User: What does a binder face on a patch of strands and loops where greasy and aromatic side chains sit among polar and charged ones? The target is a FimD/PapC C-terminal domain-containing protein from Morganellaceae, and the binder is a nanobody.

Target sequence: MKKGYKLLITLKTPDNKEIPLGAKATMGGDTEYLVSNFNTLYFIADKEKGDIRVTWKQDGNMQQCIIRYDITGTLPTNGIYITKLNCQREI

Starting nanobody: QVQLVESGGGLVQAGGSLRLSCAASGITDSIPNMGWYRQAPGKERELVAGIYLILGETYYADSVKGRFTISRDNAKNTVYLQMNSLKPEDTAVYYCAAVSLLGVVSDYWGQGTQVTVSS

Predicted structure:
């Protein structure tokens, strides 16, 4: 069985604009997760900290932002780490 | 799973007010986010307002800030959208939506309620 850290992330953008439903989130592996309603991202990570890249198309152009998460020393709720994180467009 | 039932839509003159309600039933302990989208004829569905139930924060589209207020009644698993100073541009089908996490993330939608704002 594959172990992982179950993250439930509410994404904030610098301009407070909604990330389009179905934006893709990844940490560079083959597994992609989709952003749900209300900027909600469920992501299973193999590390307690890292960078998640979120991508989507807007007006035919690819857009991107980066989530930096660190759940080290935090407690999950029913096995899920629930947090709000900025998704930064510039790194 | 989760069922969402909207109420409160209707016809109103510009400048008027309406209050929409959305009652969630089923397995509601796993709903981190709830709120409202709307869709006008010929346009894409857009987020109007959201409430992040676990984090306790609210979000509003720029077009409705200062006019609409989202709130909740935790005892009834009900979310409300108070819509004031309504404009013809607010005419749309309003959908209650929720995100549920029960082993997997799932998006849920109500059937929609029509809001029509006449000049």
């Amino acid at each position: 069985m594959k172990k992982g850290y179950k993250l439930l992330i509410t994404l904030k953008t610098p301009d407070n604009k909604e990330i389009p439903l179905g934006a893709k989130a990844t940490m560079g592996g083959d597994t992609e997760y989709l952003v749900s309603n209300f900027n909600t991202l469920y992501f299973i990570a193999d590390k307690e900290k890292g960078d998640i890249r979120v991508t989507w198309k807007q007006d035919g152009n690819m857009q991107q932002c980066i989530i930096r998460y660190d759940i080290t020393g935090t407690l999950p709720t029913n096995g899920i780490y629930i947090t709000k994180l900025n998704c930064q467009r510039e790194i | 799973q989760v069922q969402l039932v909207e109420s409160g839509g209707g016809l109103v003159q510009a400048g008027g007010s309406l209050r929409l309600s959305c009652a969630a039933s089923g397995i509601t302990d796993s709903i981190p986010n709830m709120g409202w989208y709307r869709q006008a004829p010929g346009k894409e569905r857009e987020l109007v307002a959201g409430i992040y139930l676990i984090l306790g924060e609210t979000y509003y589209a720029d077009s409705v800030k200062g006019r609409f207020t989202i709130s909740r009644d935790n005892a009834k698993n009900t979310v409300y959208l108070q819509m004031n100073s309504l404009k013809p541009e607010d005419t749309a089908v309003y959908y209650c939506a929720a995100v549920s996490l029960l082993g997997v993330v799932s998006d849920y939608w109500g059937q929609g309620t029509q809001v029509t704002v006449s000049s």

Reply: It has to cover the nonpolar groups without leaving buried polar ones short of partners. All structures and binding effects here are computed, not measured. Numbering runs sequentially along each chain, not by an antibody scheme. Each trial edits the binder and is compared with the parent, the best design so far.

User: The first trial is D107H/Y108H in CDR3. D107 hydrogen-bonds to target S36 and N37, including the N37 backbone, while Y108 only grazes N37. Worth it?

Reply: Probably not; binding is predicted to fall. No reliable pose emerges. Histidine may be a poor substitute for the hydrogen-bonding carboxylate, though either edit could be responsible.

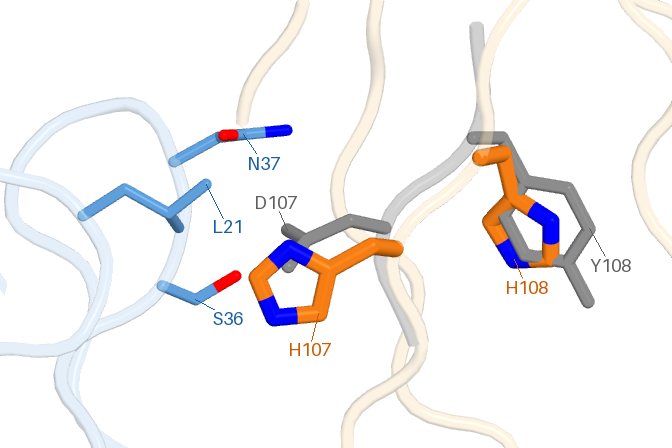
D107H/Y108H near target L21, S36 and N37, with old side chains gray, new ones orange and target residues blue. Each close-up shows one of several predicted models, with close polar atoms joined by dashes; only those that persist from model to model count as bonds in the text.

User: G103, also in CDR3, just brushes target Y42. Does the G103V variant lose affinity?

Reply: No, predicted affinity is about the same. Valine also only brushes Y42, so its added bulk seems to find little to cover. The parent stays.

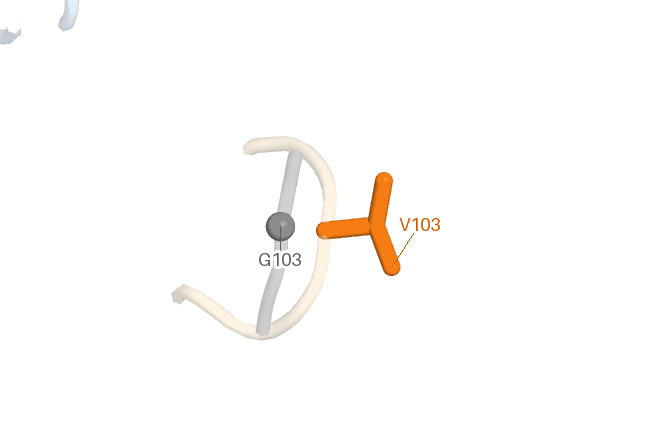
G103V, with no target residue close enough to be drawn.

User: L101 in CDR3 lies against target L8, Y42 and I80, and D107 bonds to S36 and N37. Is the binder improved by L101A/D107S?

Reply: It appears not; predicted binding worsens. The placement on the target becomes uncertain. Shortening both side chains plausibly sacrifices nonpolar contact and hydrogen bonds, in unknown shares.

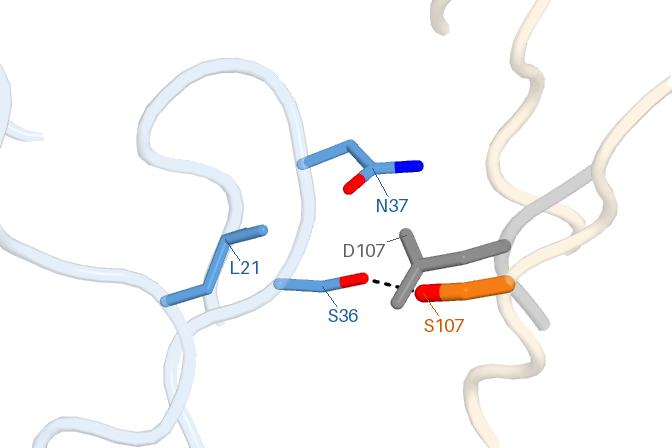
The D107S edit beside target L21, S36 and N37.

User: In CDR2, G50 scarcely reaches target F38, and Y52 rests on T10 and F38. Would binding be better or worse after G50Y/Y52H?

Reply: Worse, the prediction says, and without a trustworthy pose. Tyrosine might crowd F38, or the smaller, more polar histidine might cover the surface less well.

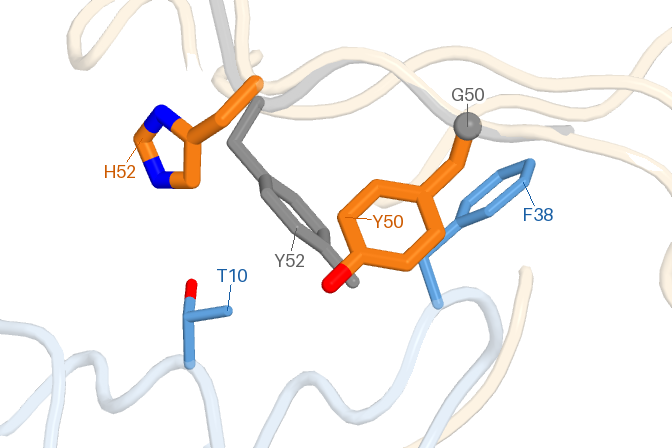
G50Y/Y52H laid onto the parent's pose, with target T10 and F38.

User: N33 in CDR1 touches target F38 and hydrogen-bonds to T40, while L101 meets L8, Y42 and I80. Does N33L/L101N damage the interface?

Reply: Yes, binding is expected to suffer. The complex has no well-defined arrangement. An amide seems ill suited to the greasy patch that L101 covers, but leucine at 33 could also be at fault.

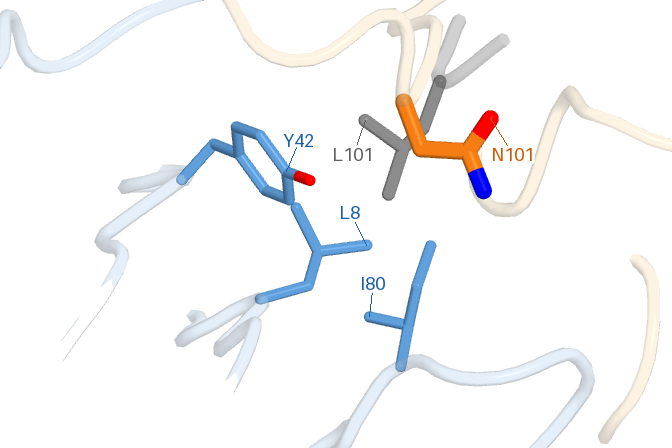
The L101N edit with target L8, Y42 and I80.

User: V105 in CDR3 contacts target Y42. If V105L were adopted, would it be worth keeping?

Reply: Yes, predicted binding improves, and this becomes the parent. Leucine keeps Y42 and also reaches target S36, T40 and L41. Its extra length probably fills space that valine leaves open.

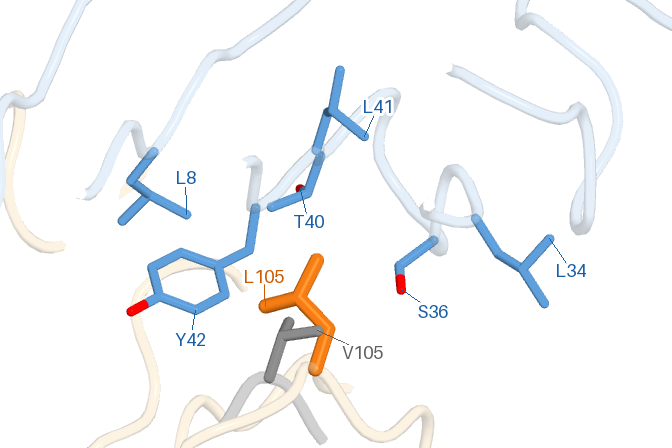
V105L among target L8, L34, S36, T40, L41 and Y42.

User: What about G50L alone, at the glycine that skims target F38? Worth it?

Reply: Probably not; weaker binding is predicted. Leucine does press against F38, but binder Y37 loses its hydrogen bond to target N37, L47 leaves target E18, and Y59 loses its bond to the target N16 backbone. Bulk here seems to displace neighboring contacts, which would also fit the G50Y pair.

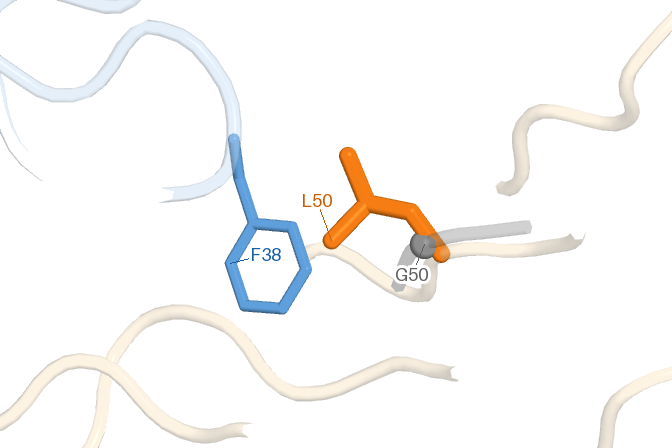
G50L next to target F38.

User: I54 in CDR2 sits against target I82. Does I54V cost affinity?

Reply: No, affinity is modelled as roughly unchanged. Valine still meets I82, suggesting that isoleucine's extra carbon adds little. The parent keeps I54.

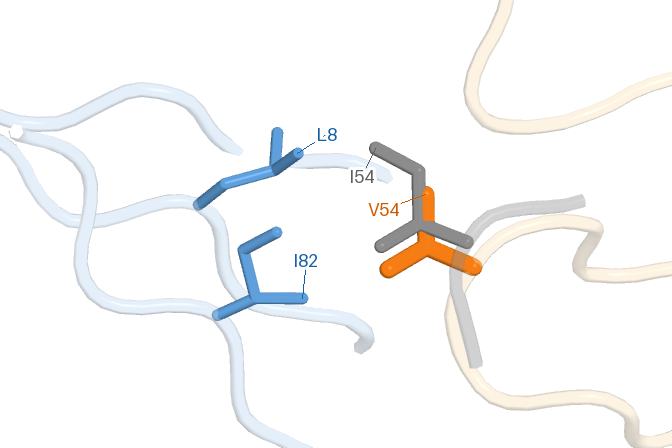
I54V with target L8 and I82.

User: Is the binder improved by D107L, replacing the aspartate that bonds to target S36 and N37?

Reply: It appears not; predicted binding worsens greatly, and no dependable pose is found. Leucine resembles aspartate in shape but cannot hydrogen-bond through its side chain, so the polar interactions probably matter.

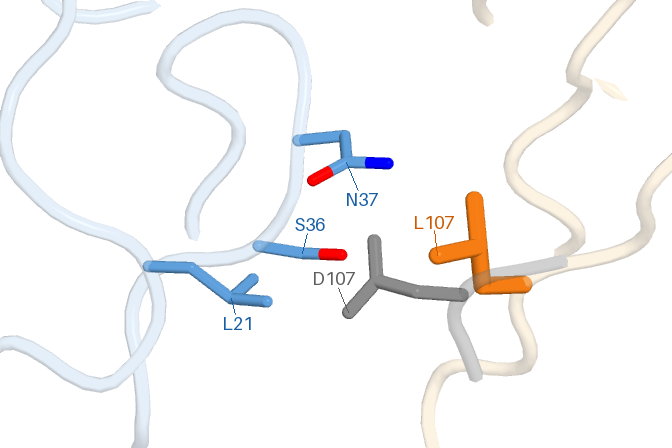
D107L near target L21, S36 and N37.

User: And D107I, at that same contact with S36 and N37: better or worse?

Reply: Far worse, by prediction, again with the placement unresolved. Branching closer to the backbone presumably does nothing to replace the carboxylate's bonds.

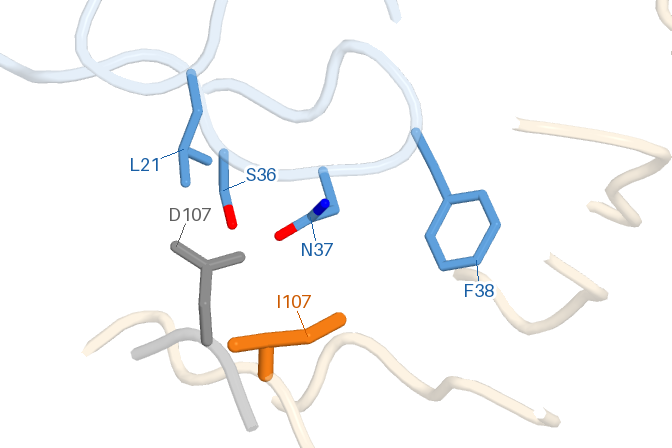
D107I near target L21, S36, N37 and F38.

User: Can you tell me whether N33A harms the interface? The asparagine touches target F38 and bonds to T40.

Reply: No harm; binding is predicted to benefit, and N33A joins the parent. Alanine keeps F38 and gives up the T40 bond. New hydrogen bonds link the binder's L47 backbone to target E18, Y52 to the F38 backbone, and D62 to N16, although V99 loses target S36, N37 and F38. The smaller residue may let the binder settle differently, outweighing the lost bond.

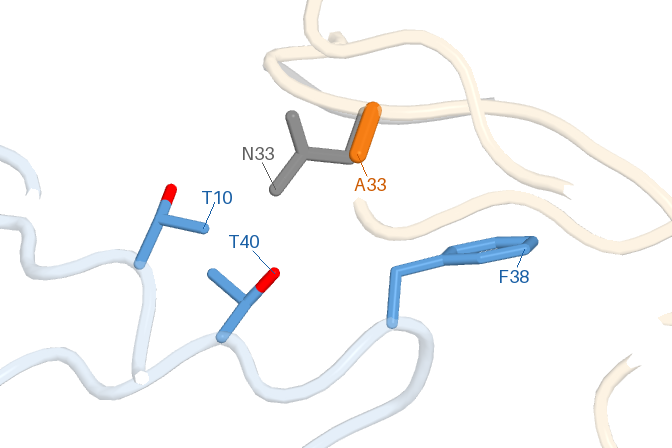
N33A with target T10, F38 and T40.

User: V99 in CDR3 now rests on target T40, and D107 still bonds to S36 and N37. Would V99L/D107W be worth keeping?

Reply: No, predicted binding declines sharply, with no credible pose. Losing the aspartate could be enough, judging by its single replacements, so this says little about V99L.

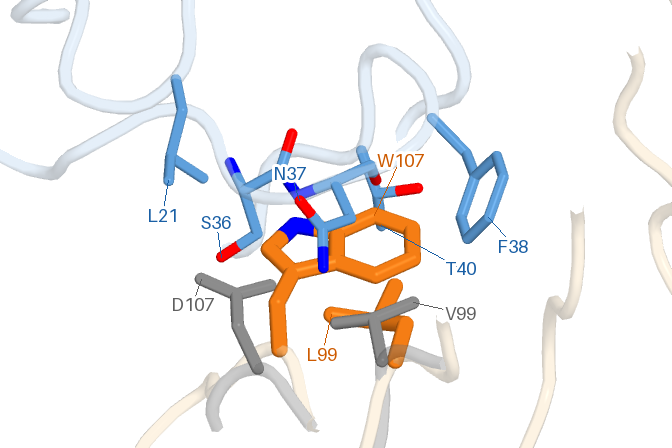
V99L/D107W laid onto the parent's pose, with target L21, S36, N37, F38 and T40.

User: Next is P32V/L53I. P32 in CDR1 touches target L8, and L53 in CDR2 makes no lasting contact. Worth it?

Reply: Probably, yes. A gain in binding is predicted, and both edits carry forward. V32 still meets L8, and I53 has no steady partner. Binder V99 regains target S36, N37 and F38 while leaving T40. A shift in loop shape is possible, but the edited residues' contacts don't explain the gain.

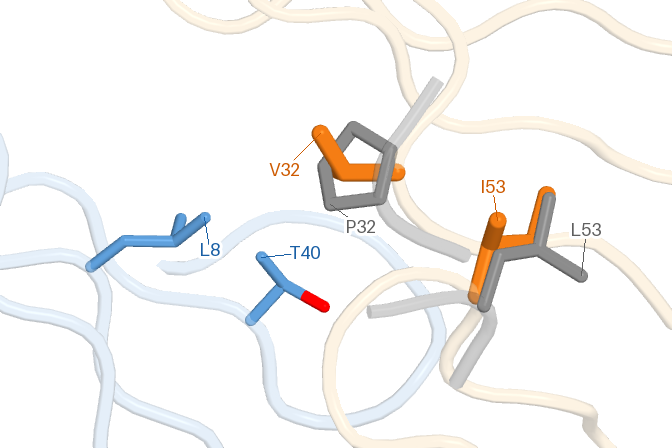
P32V/L53I with target L8 and T40.

User: Y52 lies on target T10 and F38 and bonds to the F38 backbone, while I54 touches I82. Does Y52F/I54P lose affinity?

Reply: No, it shows a large predicted gain and becomes the parent. F52 now contacts target L8, T10 and I82, and P54 keeps I82. Binder L55 reaches target T83, V99 recovers T40, and Y59 leaves N16 and hydrogen-bonds to T10. Dropping the hydroxyl may free the ring to move onto greasier surface while proline shapes the loop, but neither edit is tested alone.

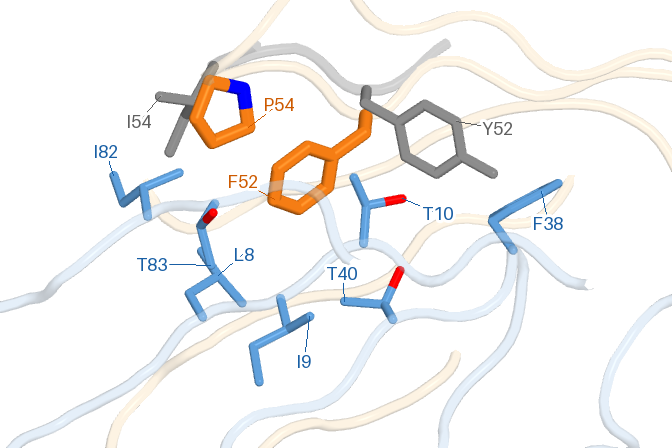
Y52F/I54P with target L8, I9, T10, F38, T40, I82 and T83.

User: P54 touches target I82, and Y59 in CDR2 bonds to T10 and lies along T10 and K12. Is the binder improved by P54I/Y59V?

Reply: It appears not; modelled binding weakens. I54 keeps I82, but V59 has no steady contact. Binder F52 slips from target L8 and I82 to F38, and L47 loses E18. Losing the tyrosine's reach, the proline's constraint or both could explain it.

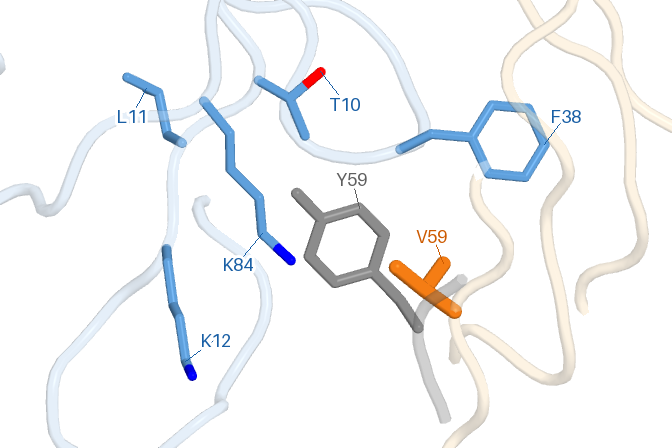
The Y59V edit with target T10, L11, K12, F38 and K84.

User: G35 in CDR1 lightly touches target F38, and D107 bonds to S36 and N37. Better or worse after G35K/D107R?

Reply: Much worse, according to the prediction, which settles on no clear pose. Arginine puts a long, positive hydrogen-bond donor in place of a short acceptor, and lysine may crowd F38. Their effects can't be separated.

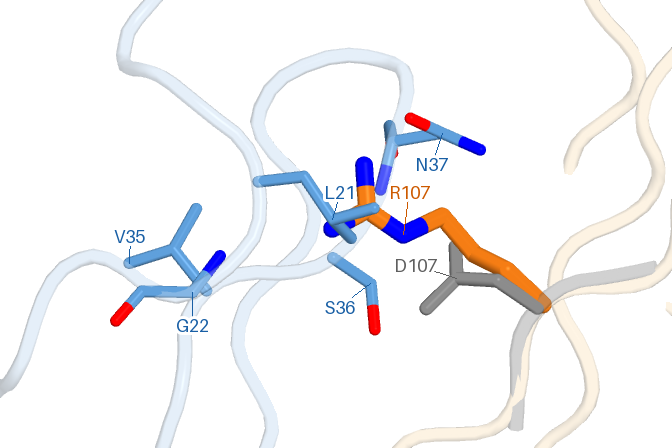
G35K/D107R laid onto the parent's pose, with target L21, G22, V35, S36 and N37.

User: L105 contacts target S36, T40, L41 and Y42. Does L105F damage the interface?

Reply: Yes, binding is expected to suffer. Phenylalanine touches the same residues, but binder V99 loses target T40 and L101 loses L8, while F52 picks up T40. The rigid ring probably nudges its neighbors aside, so leucine looks the best fit of those tried.

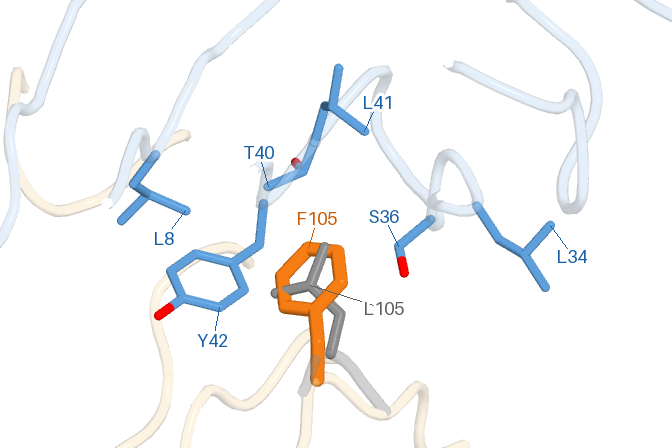
L105F among target L8, L34, S36, T40, L41 and Y42.

User: If P54W were adopted, replacing the proline against target I82, would it be worth keeping?

Reply: No, predicted binding drops steeply. Tryptophan covers target L8 and I82, but binder F52 loses both and shifts to F38. Binder L55 gains contact with target T10, while Y59 loses its hydrogen bond there. The large ring seems to compete with F52 for the same surface.

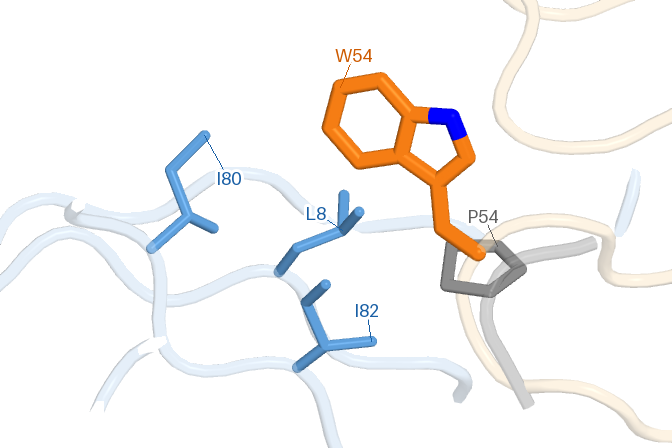
P54W with target L8, I80 and I82.

User: Which design comes out best overall?

Reply: The one carrying P32V/N33A/Y52F/L53I/I54P/V105L. It is predicted to bind far better than the start, with a confidently modelled interface.

Final nanobody: QVQLVESGGGLVQAGGSLRLSCAASGITDSIVAMGWYRQAPGKERELVAGIFIPLGETYYADSVKGRFTISRDNAKNTVYLQMNSLKPEDTAVYYCAAVSLLGVLSDYWGQGTQVTVSS

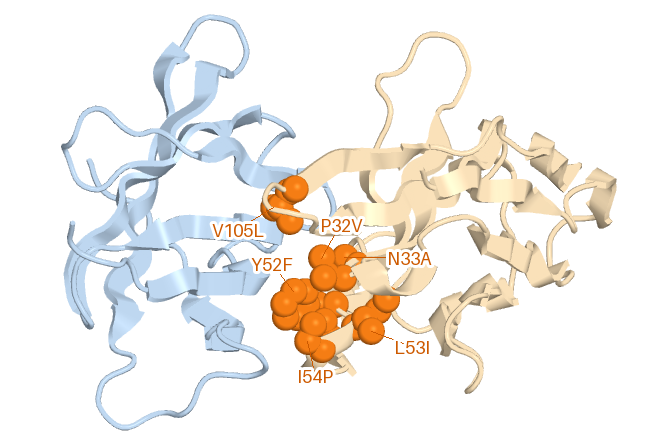
The whole final complex, with the target pale blue, the binder pale orange and side chains that differ from the start as orange spheres.

User: So what does this target want from a binder?

Reply: The predictions favor well-fitted nonpolar contacts beside a polar anchor. That anchor is binder D107, bonding to target S36 and N37; every variant replacing it is predicted to bind worse. The nonpolar contacts come from leucine at 105 against target S36, T40, L41 and Y42, leucine at 101 against L8 and Y42, and phenylalanine at 52 against L8, T10 and I82, with proline at 54 beside it. V32 and I53 are favored as a pair, for unclear reasons.

Around target F38, the predictions favor small residues: alanine at 33 and glycine at 50. Binder Y59 bonds to target T10, though it is only changed in a pair. Binder Y37 bonds to target E18, N37 and the F38 backbone, and E57 forms a salt bridge with K84, but neither is tested.

The edits to avoid are those that remove the aspartate at 107 or add excess bulk at 50, 54 or 105. In these models, an oversized side chain can make contacts of its own while costing its neighbors theirs.